The starting design was a 64-residue minibinder modelled against an OmpA family protein from the Bacteroidota/Chlorobiota group.

Target sequence: MIFATDKAHIHESSYDEMDQLVKLMEEHPGLQLRVEGHTDSRGAEVYNQRLSEDRAKAVKQYLVKAGINGTRITAIGYGESRPIASNDTSDGQNRNRRVELKISYEN

Starting design: QLIFQITSQDAERIAPGVYRRTATVTLPDGTVREATSETRVDDDDDDDDDELFLFIPRAALRLQ

Structure prediction before any mutation:
Amino acid sequence: MIFATDKAHIHESSYDEMDQLVKLMEEHPGLQLRVEGHTDSRGAEVYNQRLSEDRAKAVKQYLVKAGINGTRITAIGYGESRPIASNDTSDGQNRNRRVELKISYEN
Amino acid sequence: QLIFQITSQDAERIAPGVYRRTATVTLPDGTVREATSETRVDDDDDDDDDELFLFIPRAALRLQ
Repeated sequence: MIFATDKAHIHESSYDEMDQLVKLMEEHPGLQLRVEGHTDSRGAEVYNQRLSEDRAKAVKQYLVKAGINGTRITAIGYGESRPIASNDTSDGQNRNRRVELKISYEN
Repeated sequence: QLIFQITSQDAERIAPGVYRRTATVTLPDGTVREATSETRVDDDDDDDDDELFLFIPRAALRLQ
């Protein structure tokens, strides 16, 4: 398998924010987290799919390493398939390059 | 059921070592709030890893 050399990592400037998310999930054991990775439409679709998956997994991996049960966390990459703004403008591309954190209660 | 959503844009490099982070928070009633932060970092890895700068506004982490 050839794609193992490009790994997404959470930058250390975001650790305080990630730790606050850990604390929220620890304080509310019924919370579920869905992490969605997204890209703009530039570049190869297959590459964007992998990038978005790797970014979502990096978020999950941080939380699991901090002690959150992985069954509470879904990590999914959508590549470029879920735009929220126009890919024809720089501002729209910036908005499409994103990670979404969807917080819900288990039923 | 969904309680809230945070959308964290990829950081924009606006100057050497300075990144702008933008996030939006969607509340259960559909209200959307946007927040921006600028962060200075020492950049010594530029090729091997994809660095993810997440912005999670603190107000979004307070449950009522």

The binder's first strand paired with the target's strand at Val99, Leu101 and Ile103, and binder Asp10 formed a salt bridge with target Arg55. A long binder loop ran along target His9–His11, then laid Leu54, Ile56, Leu61 and Leu63 against the helix bearing target Met18, Gln20, Leu21 and Leu24. All structures and effects on binding were computed with a model, and none was measured. Each variant was made by editing the working design, the best binder up to that point, and was compared with it.

## Variant 1

Thr7→Ile changed a first-strand residue that lay against target Arg98 and Glu100. The edit was predicted to be neutral and was not kept. Isoleucine, also β-branched, met the same residues, suggesting that the hydroxyl was dispensable.

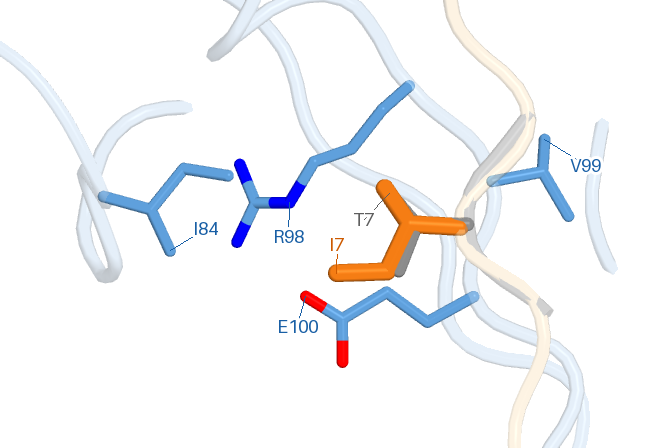
Thr7→Ile beside target Arg98 and Glu100, with the old side chain gray, the new one orange and target residues blue. These views use one predicted model apiece and draw its polar contacts as dashes; a bond that most other predictions lack is treated as absent in the text.

## Variant 2

Leu2→Ala shortened a side chain resting on target Lys102. The predicted effect was neutral. Alanine only grazed target Ile103 and Ser104, and binder Gln1 lost its backbone hydrogen bond to target Tyr105. The leucine apparently contributed little.

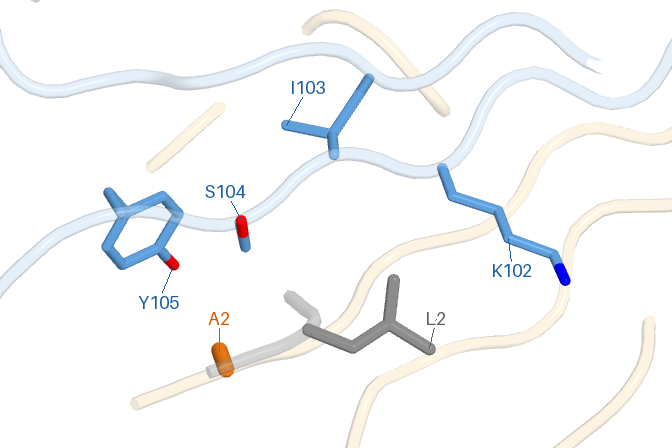
Leu2→Ala near target Lys102, Ile103 and Ser104.

## Variant 3

Gln5→Met was paired with Thr7→Ile. Gln5 had hydrogen-bonded to target Glu100 and touched Lys102, while Thr7 met target Arg98 and Glu100. Together they were predicted to be neutral. The packing survived but the hydrogen bond did not, so that bond was probably of little value.

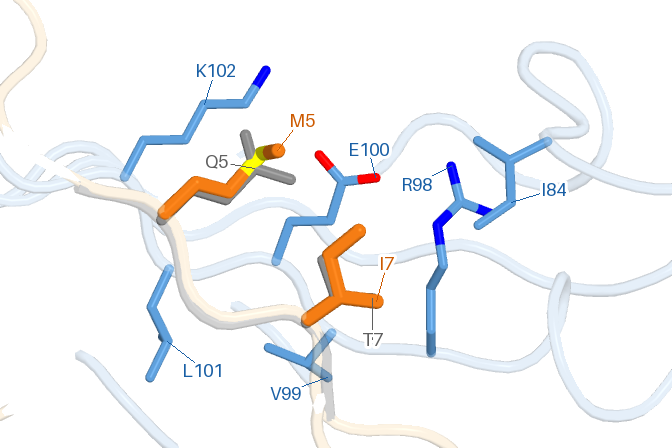
Gln5→Met and Thr7→Ile over target Arg98, Glu100 and Lys102.

## Variant 4

Leu54→Val altered a loop residue that contacted target Met18 and Val99 and hydrogen-bonded through its backbone to target Ser14. The change was predicted to be neutral. Valine no longer reached Val99 but kept the other interactions, which evidently sufficed.

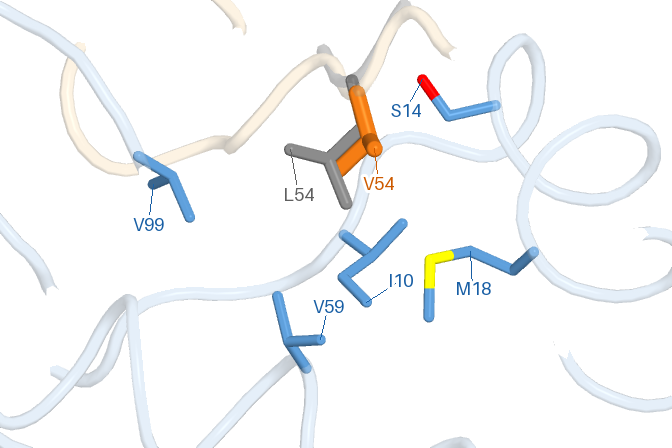
Leu54→Val among target Ser14, Met18 and Val99.

## Variant 5

Ser37→Arg and Glu51→Thr were introduced together. Ser37, in the fourth strand, had no stable target contact, and Glu51 only brushed target His9–His11. The pair was predicted to be beneficial and entered the working design.

Arg37 formed a salt bridge with target Glu17, while Thr51 hydrogen-bonded to target His9 and packed against His11. Binder Arg21 and Asp43 also gained hydrogen bonds, to target Ser14 and His11 respectively. Arginine's reach and charge plausibly suited the acidic helix residue, and compact threonine the histidine loop, but their shares could not be separated here.

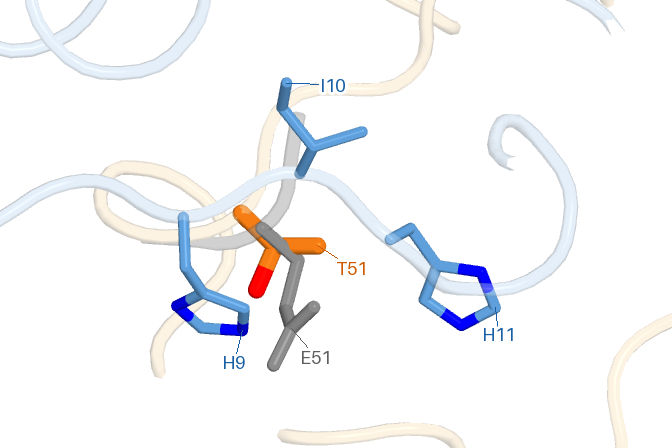
Glu51→Thr beside target His9, Ile10 and His11.

## Variant 6

This variant combined Asp10→Gln with Val41→Asn. Asp10 had salt bridges to target Arg55 and Arg97, and Val41 leaned on target His11. The combination was predicted to be deleterious and was discarded. Gln10 kept the backbone bond to Arg97 but lost the salt bridges, whereas Asn41 still touched His11. Removing a negative charge beside the arginines was the likelier cause, although neither edit was tested alone.

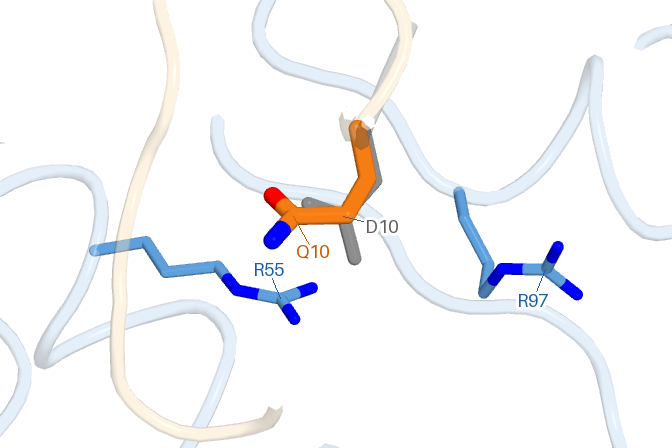
Asp10→Gln next to target Arg55 and Arg97.

## Variant 7

Glu12→Arg accompanied Leu52→Met. Glu12 scarcely reached target Asn94; Leu52 bonded through its backbone to target His9 and His11 and packed against Ile10, Arg55 and Val99. The prediction was neutral. Arg12 settled against Asn94, and Met52 exchanged the Val99 contact for one with His9. Methionine probably served as a similar hydrophobic anchor, with the backbone pairing intact.

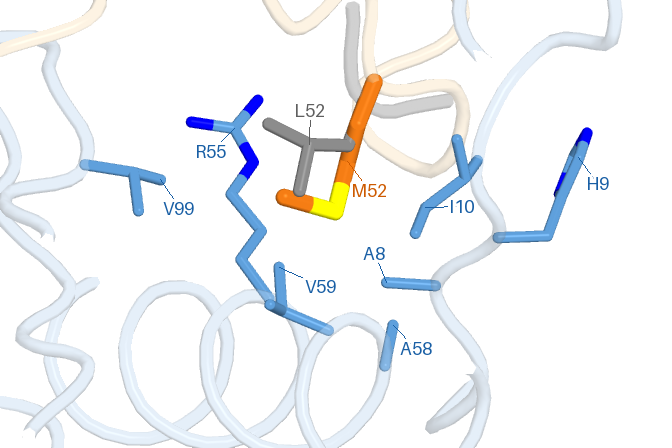
Leu52→Met among target His9, Ile10, Arg55 and Val99.

## Variant 8

Ile3→Leu changed a strand residue contacting target Ile103, Ser104 and Tyr105. This swap was predicted to be neutral. Leucine gave up packing on Ile103 but kept the backbone bond to it, suggesting that exact side-chain shape mattered little.

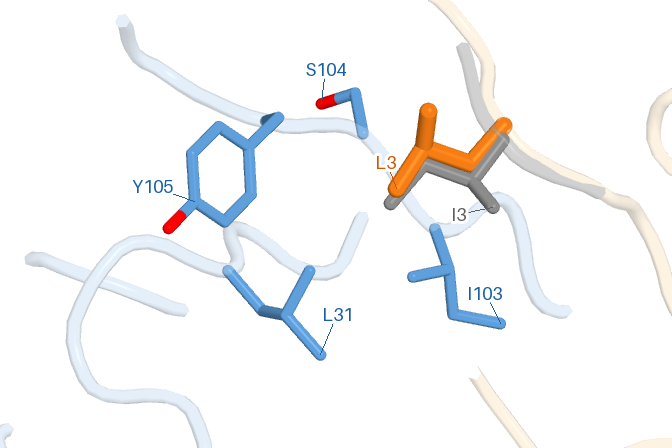
Ile3→Leu alongside target Ile103, Ser104 and Tyr105.

## Variant 9

Arg37→Tyr replaced a salt-bridge partner of target Glu17. It was predicted to be deleterious, and arginine stayed. Tyrosine made no lasting target contact, and binder Asp43 lost its hydrogen bond to target His11. As a single edit, this supported a real contribution from Arg37 in the model, most likely through charge pairing that an uncharged ring could not supply.

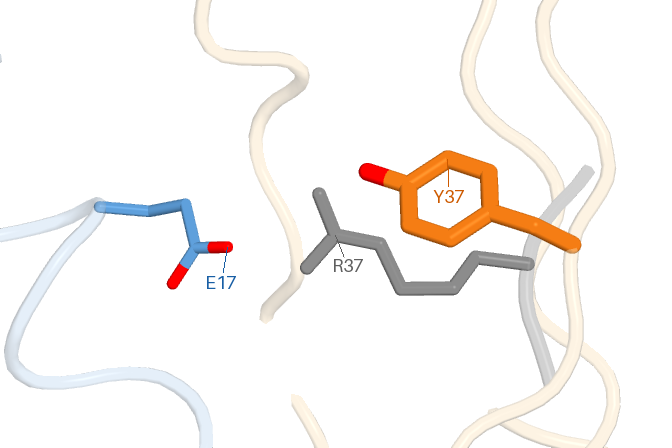
Arg37→Tyr near target Glu17.

## Variant 10

Ile6→Leu was made with Leu54→Ala. Ile6 paired with and packed against target Leu101, while Leu54 engaged target Ser14, Met18 and Val99. The variant was predicted to be deleterious. The binder shifted, and Ala54 traded its former partners for target Met1, although Leu6 stayed on Leu101. Since valine had been tolerated at position 54, alanine may have been too small to seat the loop, but a cost from Leu6 could not be excluded.

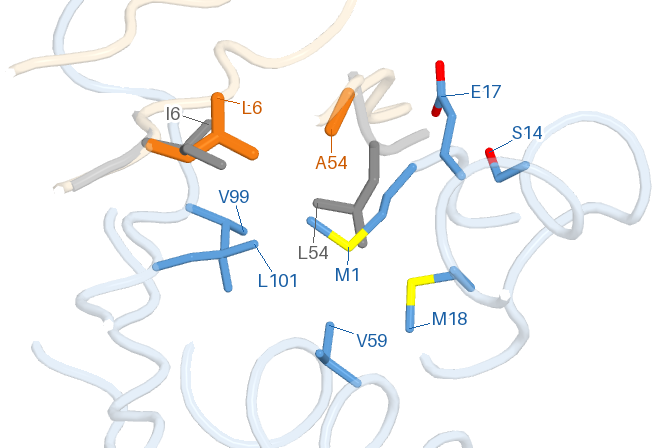
Ile6→Leu and Leu54→Ala with target Met1, Met18, Val99 and Leu101.

## Variant 11

Gln9→Leu and Asp50→Asn came next. Gln9 touched target Asn94 and Arg95 and hydrogen-bonded to the Asn94 backbone; Asp50 bonded to target His9 and sat near the like-charged target Asp6. Their joint effect was predicted to be neutral. Leu9 retained only Arg95, while Asn50 kept the backbone pairing with His9 and met target Lys7. Relieved repulsion may have offset the lost bonding, or both may have been minor.

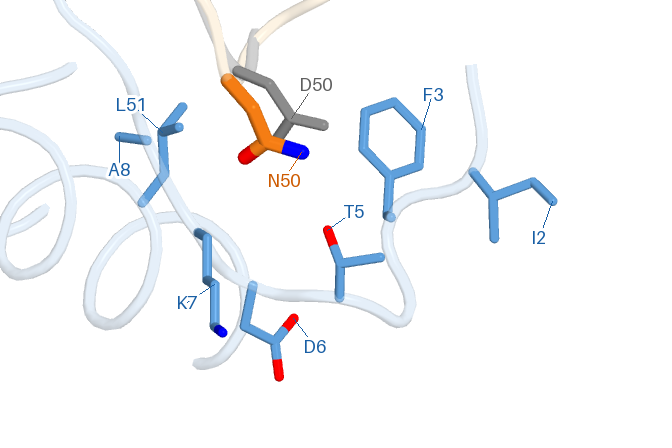
Asp50→Asn near target Asp6 and Lys7.

## Variant 12

Arg21→Tyr was combined with Phe55→Ala. Arg21, in the third strand, hydrogen-bonded to target Ser13 and Ser14 and formed a salt bridge with Glu17, which binder Phe55 hardly touched. The pair was predicted to be strongly deleterious.

Tyr21 kept only the bond to Ser13, Ala55 remained marginal, and binder Asp49 lost contact with target Tyr47. Another lost positive charge near Glu17 was a plausible cause. However, removing the phenylalanine ring could also have disturbed the binder's own packing.

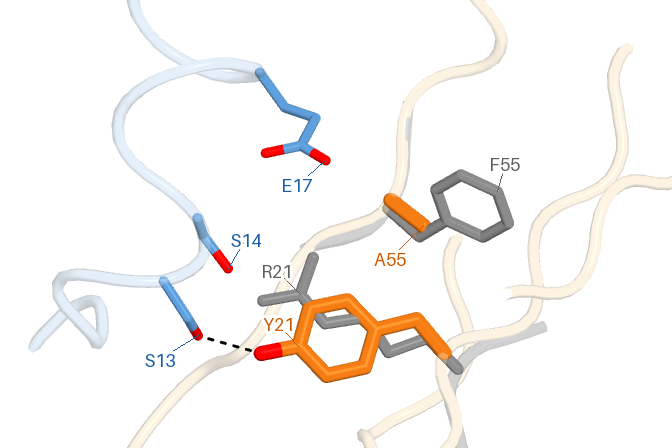
Arg21→Tyr and Phe55→Ala facing target Ser13, Ser14 and Glu17.

## Variant 13

The edits were Ser8→Met, Arg37→Glu and Asp43→Ser. Ser8 had a backbone bond to target Val99, Arg37 the salt bridge to target Glu17, and Asp43 a hydrogen bond to target His11. The set was predicted to be deleterious. Met8 added packing on target Val99 and Leu101, but Ser43 lost the histidine and Glu37 put a negative charge near Glu17. That reversal was the likeliest culprit, given variant 9, and may have masked any effect of Met8.

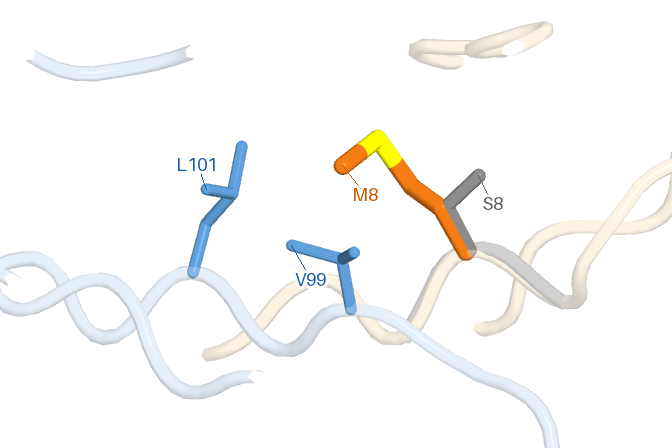
Ser8→Met over target Val99 and Leu101.

## Variant 14

Leu2→Arg revisited the residue lying on target Lys102. The edit was predicted to be beneficial and joined the working design.

Arg2 hydrogen-bonded to target Tyr105, including backbone to backbone, and packed against Tyr105 and Asn107. Binder Leu63 also reached Tyr105, while binder Gln1 and Ile3 lost their backbone bonds to the target. Unlike leucine or alanine, a long polar side chain seemed able to engage the target's C-terminal end and rearrange the pairing there.

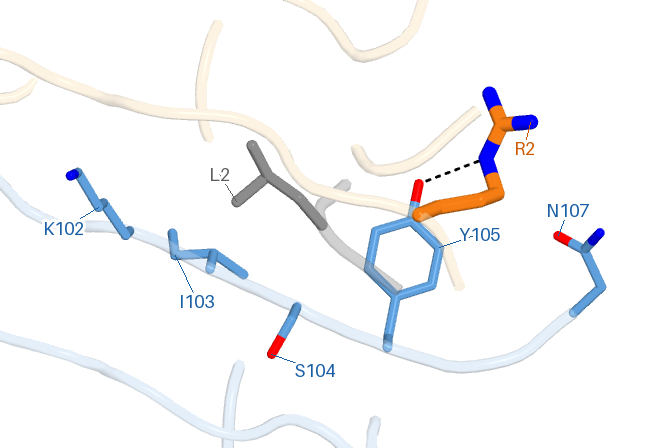
Leu2→Arg with target Lys102, Tyr105 and Asn107.

## Variant 15

Ile3→Thr changed a residue that now touched only target Ser104. It was predicted to be neutral. Threonine kept that contact, again suggesting a permissive position. Binder Asp10 lost its salt bridge to target Arg97 without evident cost.

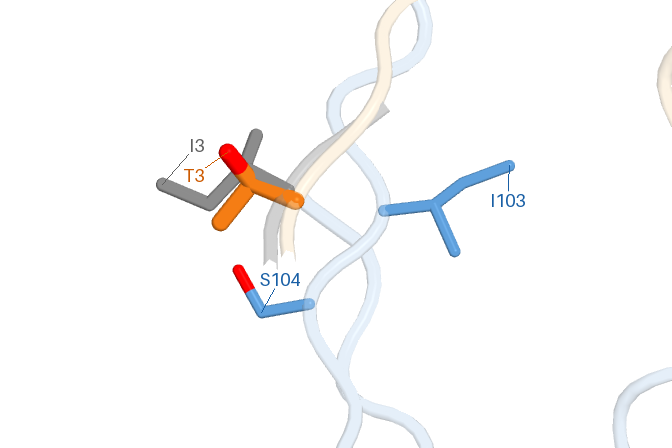
Ile3→Thr beside target Ile103 and Ser104.

## Variant 16

Arg62→Glu reversed the charge of a loop residue with no persistent target contact. A neutral effect was predicted. Glutamate also stayed clear of the target, which probably explained why charge made no difference here.

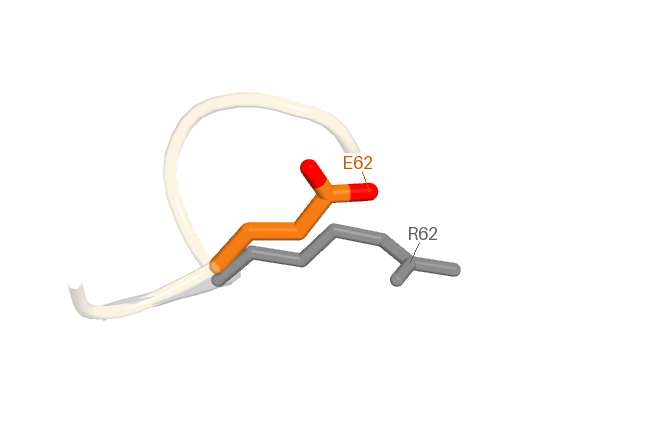
Arg62→Glu, with no target residue close enough to be drawn.

## Variant 17

Arg2→Val was paired with Ile6→Leu. Arg2 held target Tyr105 and Asn107, and Ile6 lay on target Leu101. This combination was predicted to be strongly deleterious.

Val2 only skimmed target Lys102–Ser104 and binder Leu63 left target Tyr105, although binder Ile3 regained its earlier contacts. Leu6 kept those of isoleucine. Losing arginine probably explained much of the decline, in line with variant 14, but Ile6→Leu had now appeared in two deleterious variants and remained suspect.

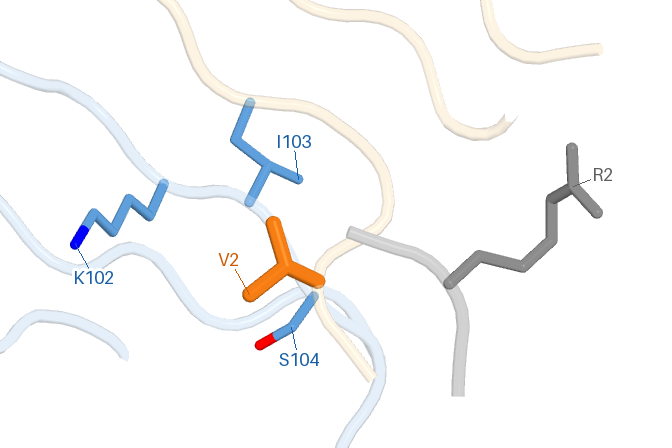
Arg2→Val near target Lys102, Ile103 and Ser104, with the old binder laid onto the new pose.

## Variant 18

Asp49→Pro and Phe53→Pro both fell in the long loop. Asp49 hydrogen-bonded to target Tyr47 and contacted Leu51 and Arg55; Phe53 rested on target His11. The prolines were predicted to be deleterious. Pro49 kept Leu51 and the backbone bond to Arg55 but lost Tyr47, and Pro53 made only glancing contact. Lost side-chain interactions or a constrained backbone at either site could have been responsible.

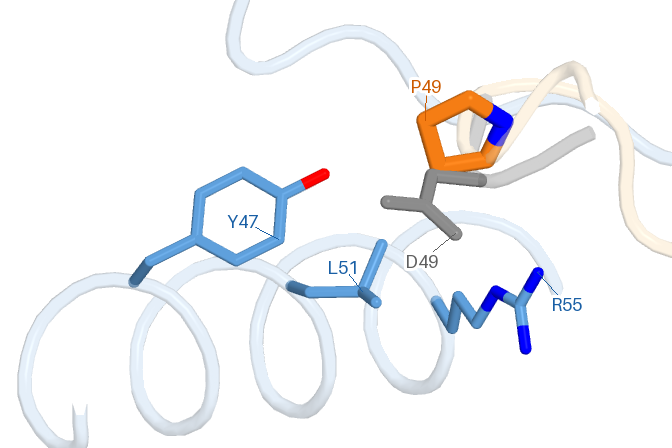
Asp49→Pro among target Tyr47, Leu51 and Arg55.

## Variant 19

Phe4→Thr, Ser8→Ile and Leu27→Phe were made together. Phe4 paired with and packed against target Ile103, Ser8 had only its backbone bond to target Val99, and Leu27 lacked a stable target contact. The combination was predicted to be beneficial and was kept.

Thr4 preserved the backbone bond without the packing, Ile8 added contact with target Leu101, and Phe27 stayed off the interface. Binder Gln1 gained a hydrogen bond to the target Tyr105 backbone, while binder Gln5 and Leu54 lost their links to target Glu100 and Val99 respectively. Strand-favoring, β-branched residues and new hydrophobic contact may have helped, but no edit was isolated.

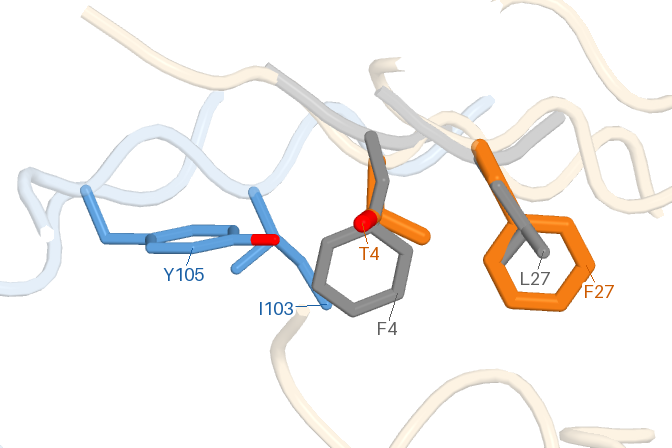
Phe4→Thr and Leu27→Phe, with target Ile103 and Tyr105.

## The final design

Variant 19 was the best design overall, carrying Leu2→Arg, Phe4→Thr, Ser8→Ile, Leu27→Phe, Ser37→Arg and Glu51→Thr. It was predicted to bind far better than the starting design, and its interface was modelled with confidence.

Final design: QRITQITIQDAERIAPGVYRRTATVTFPDGTVREATRETRVDDDDDDDDDTLFLFIPRAALRLQ

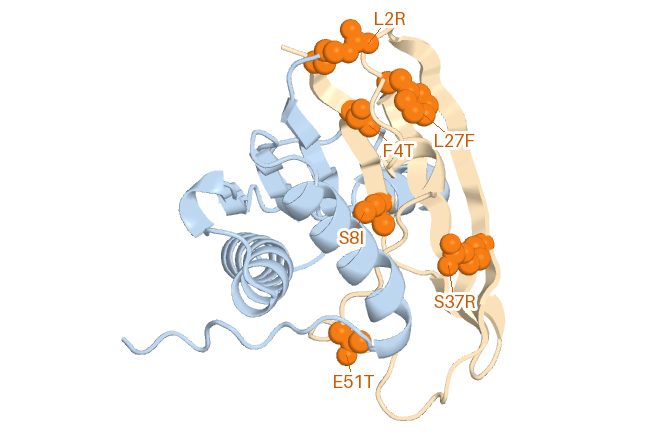
The final complex, with the target pale blue, the binder pale orange and side chains that differ from the start as orange spheres.

The predictions favored a binder strand paired with target Val99, Leu101 and Ile103. The best version had β-branched residues at binder positions 4, 6 and 8, though these were supported only by combined edits. Position 2 favored arginine, reaching target Tyr105 and Asn107, over aliphatic side chains.

Complementary charge was favored elsewhere: arginine at binder position 37 opposite target Glu17 and, less certainly, arginine at 21 near target Ser14 and Glu17 and aspartate at 10 beside target Arg55. In the long loop, the preferred arrangement kept backbone pairing with target His9 and His11, threonine at binder position 51, and hydrophobic residues at 52 and 54 against target Ile10 and Met18. Binder Ile56, Leu61 and Leu63 covered the helix but were never varied, while positions 3, 5, 7 and 62 tolerated the changes tried.

The predictions argued against removing or reversing the positive charge facing target Glu17. With less certainty, they also disfavored an uncharged residue at binder position 10, leucine at 6, alanine at 54 or 55, and prolines at 49 and 53.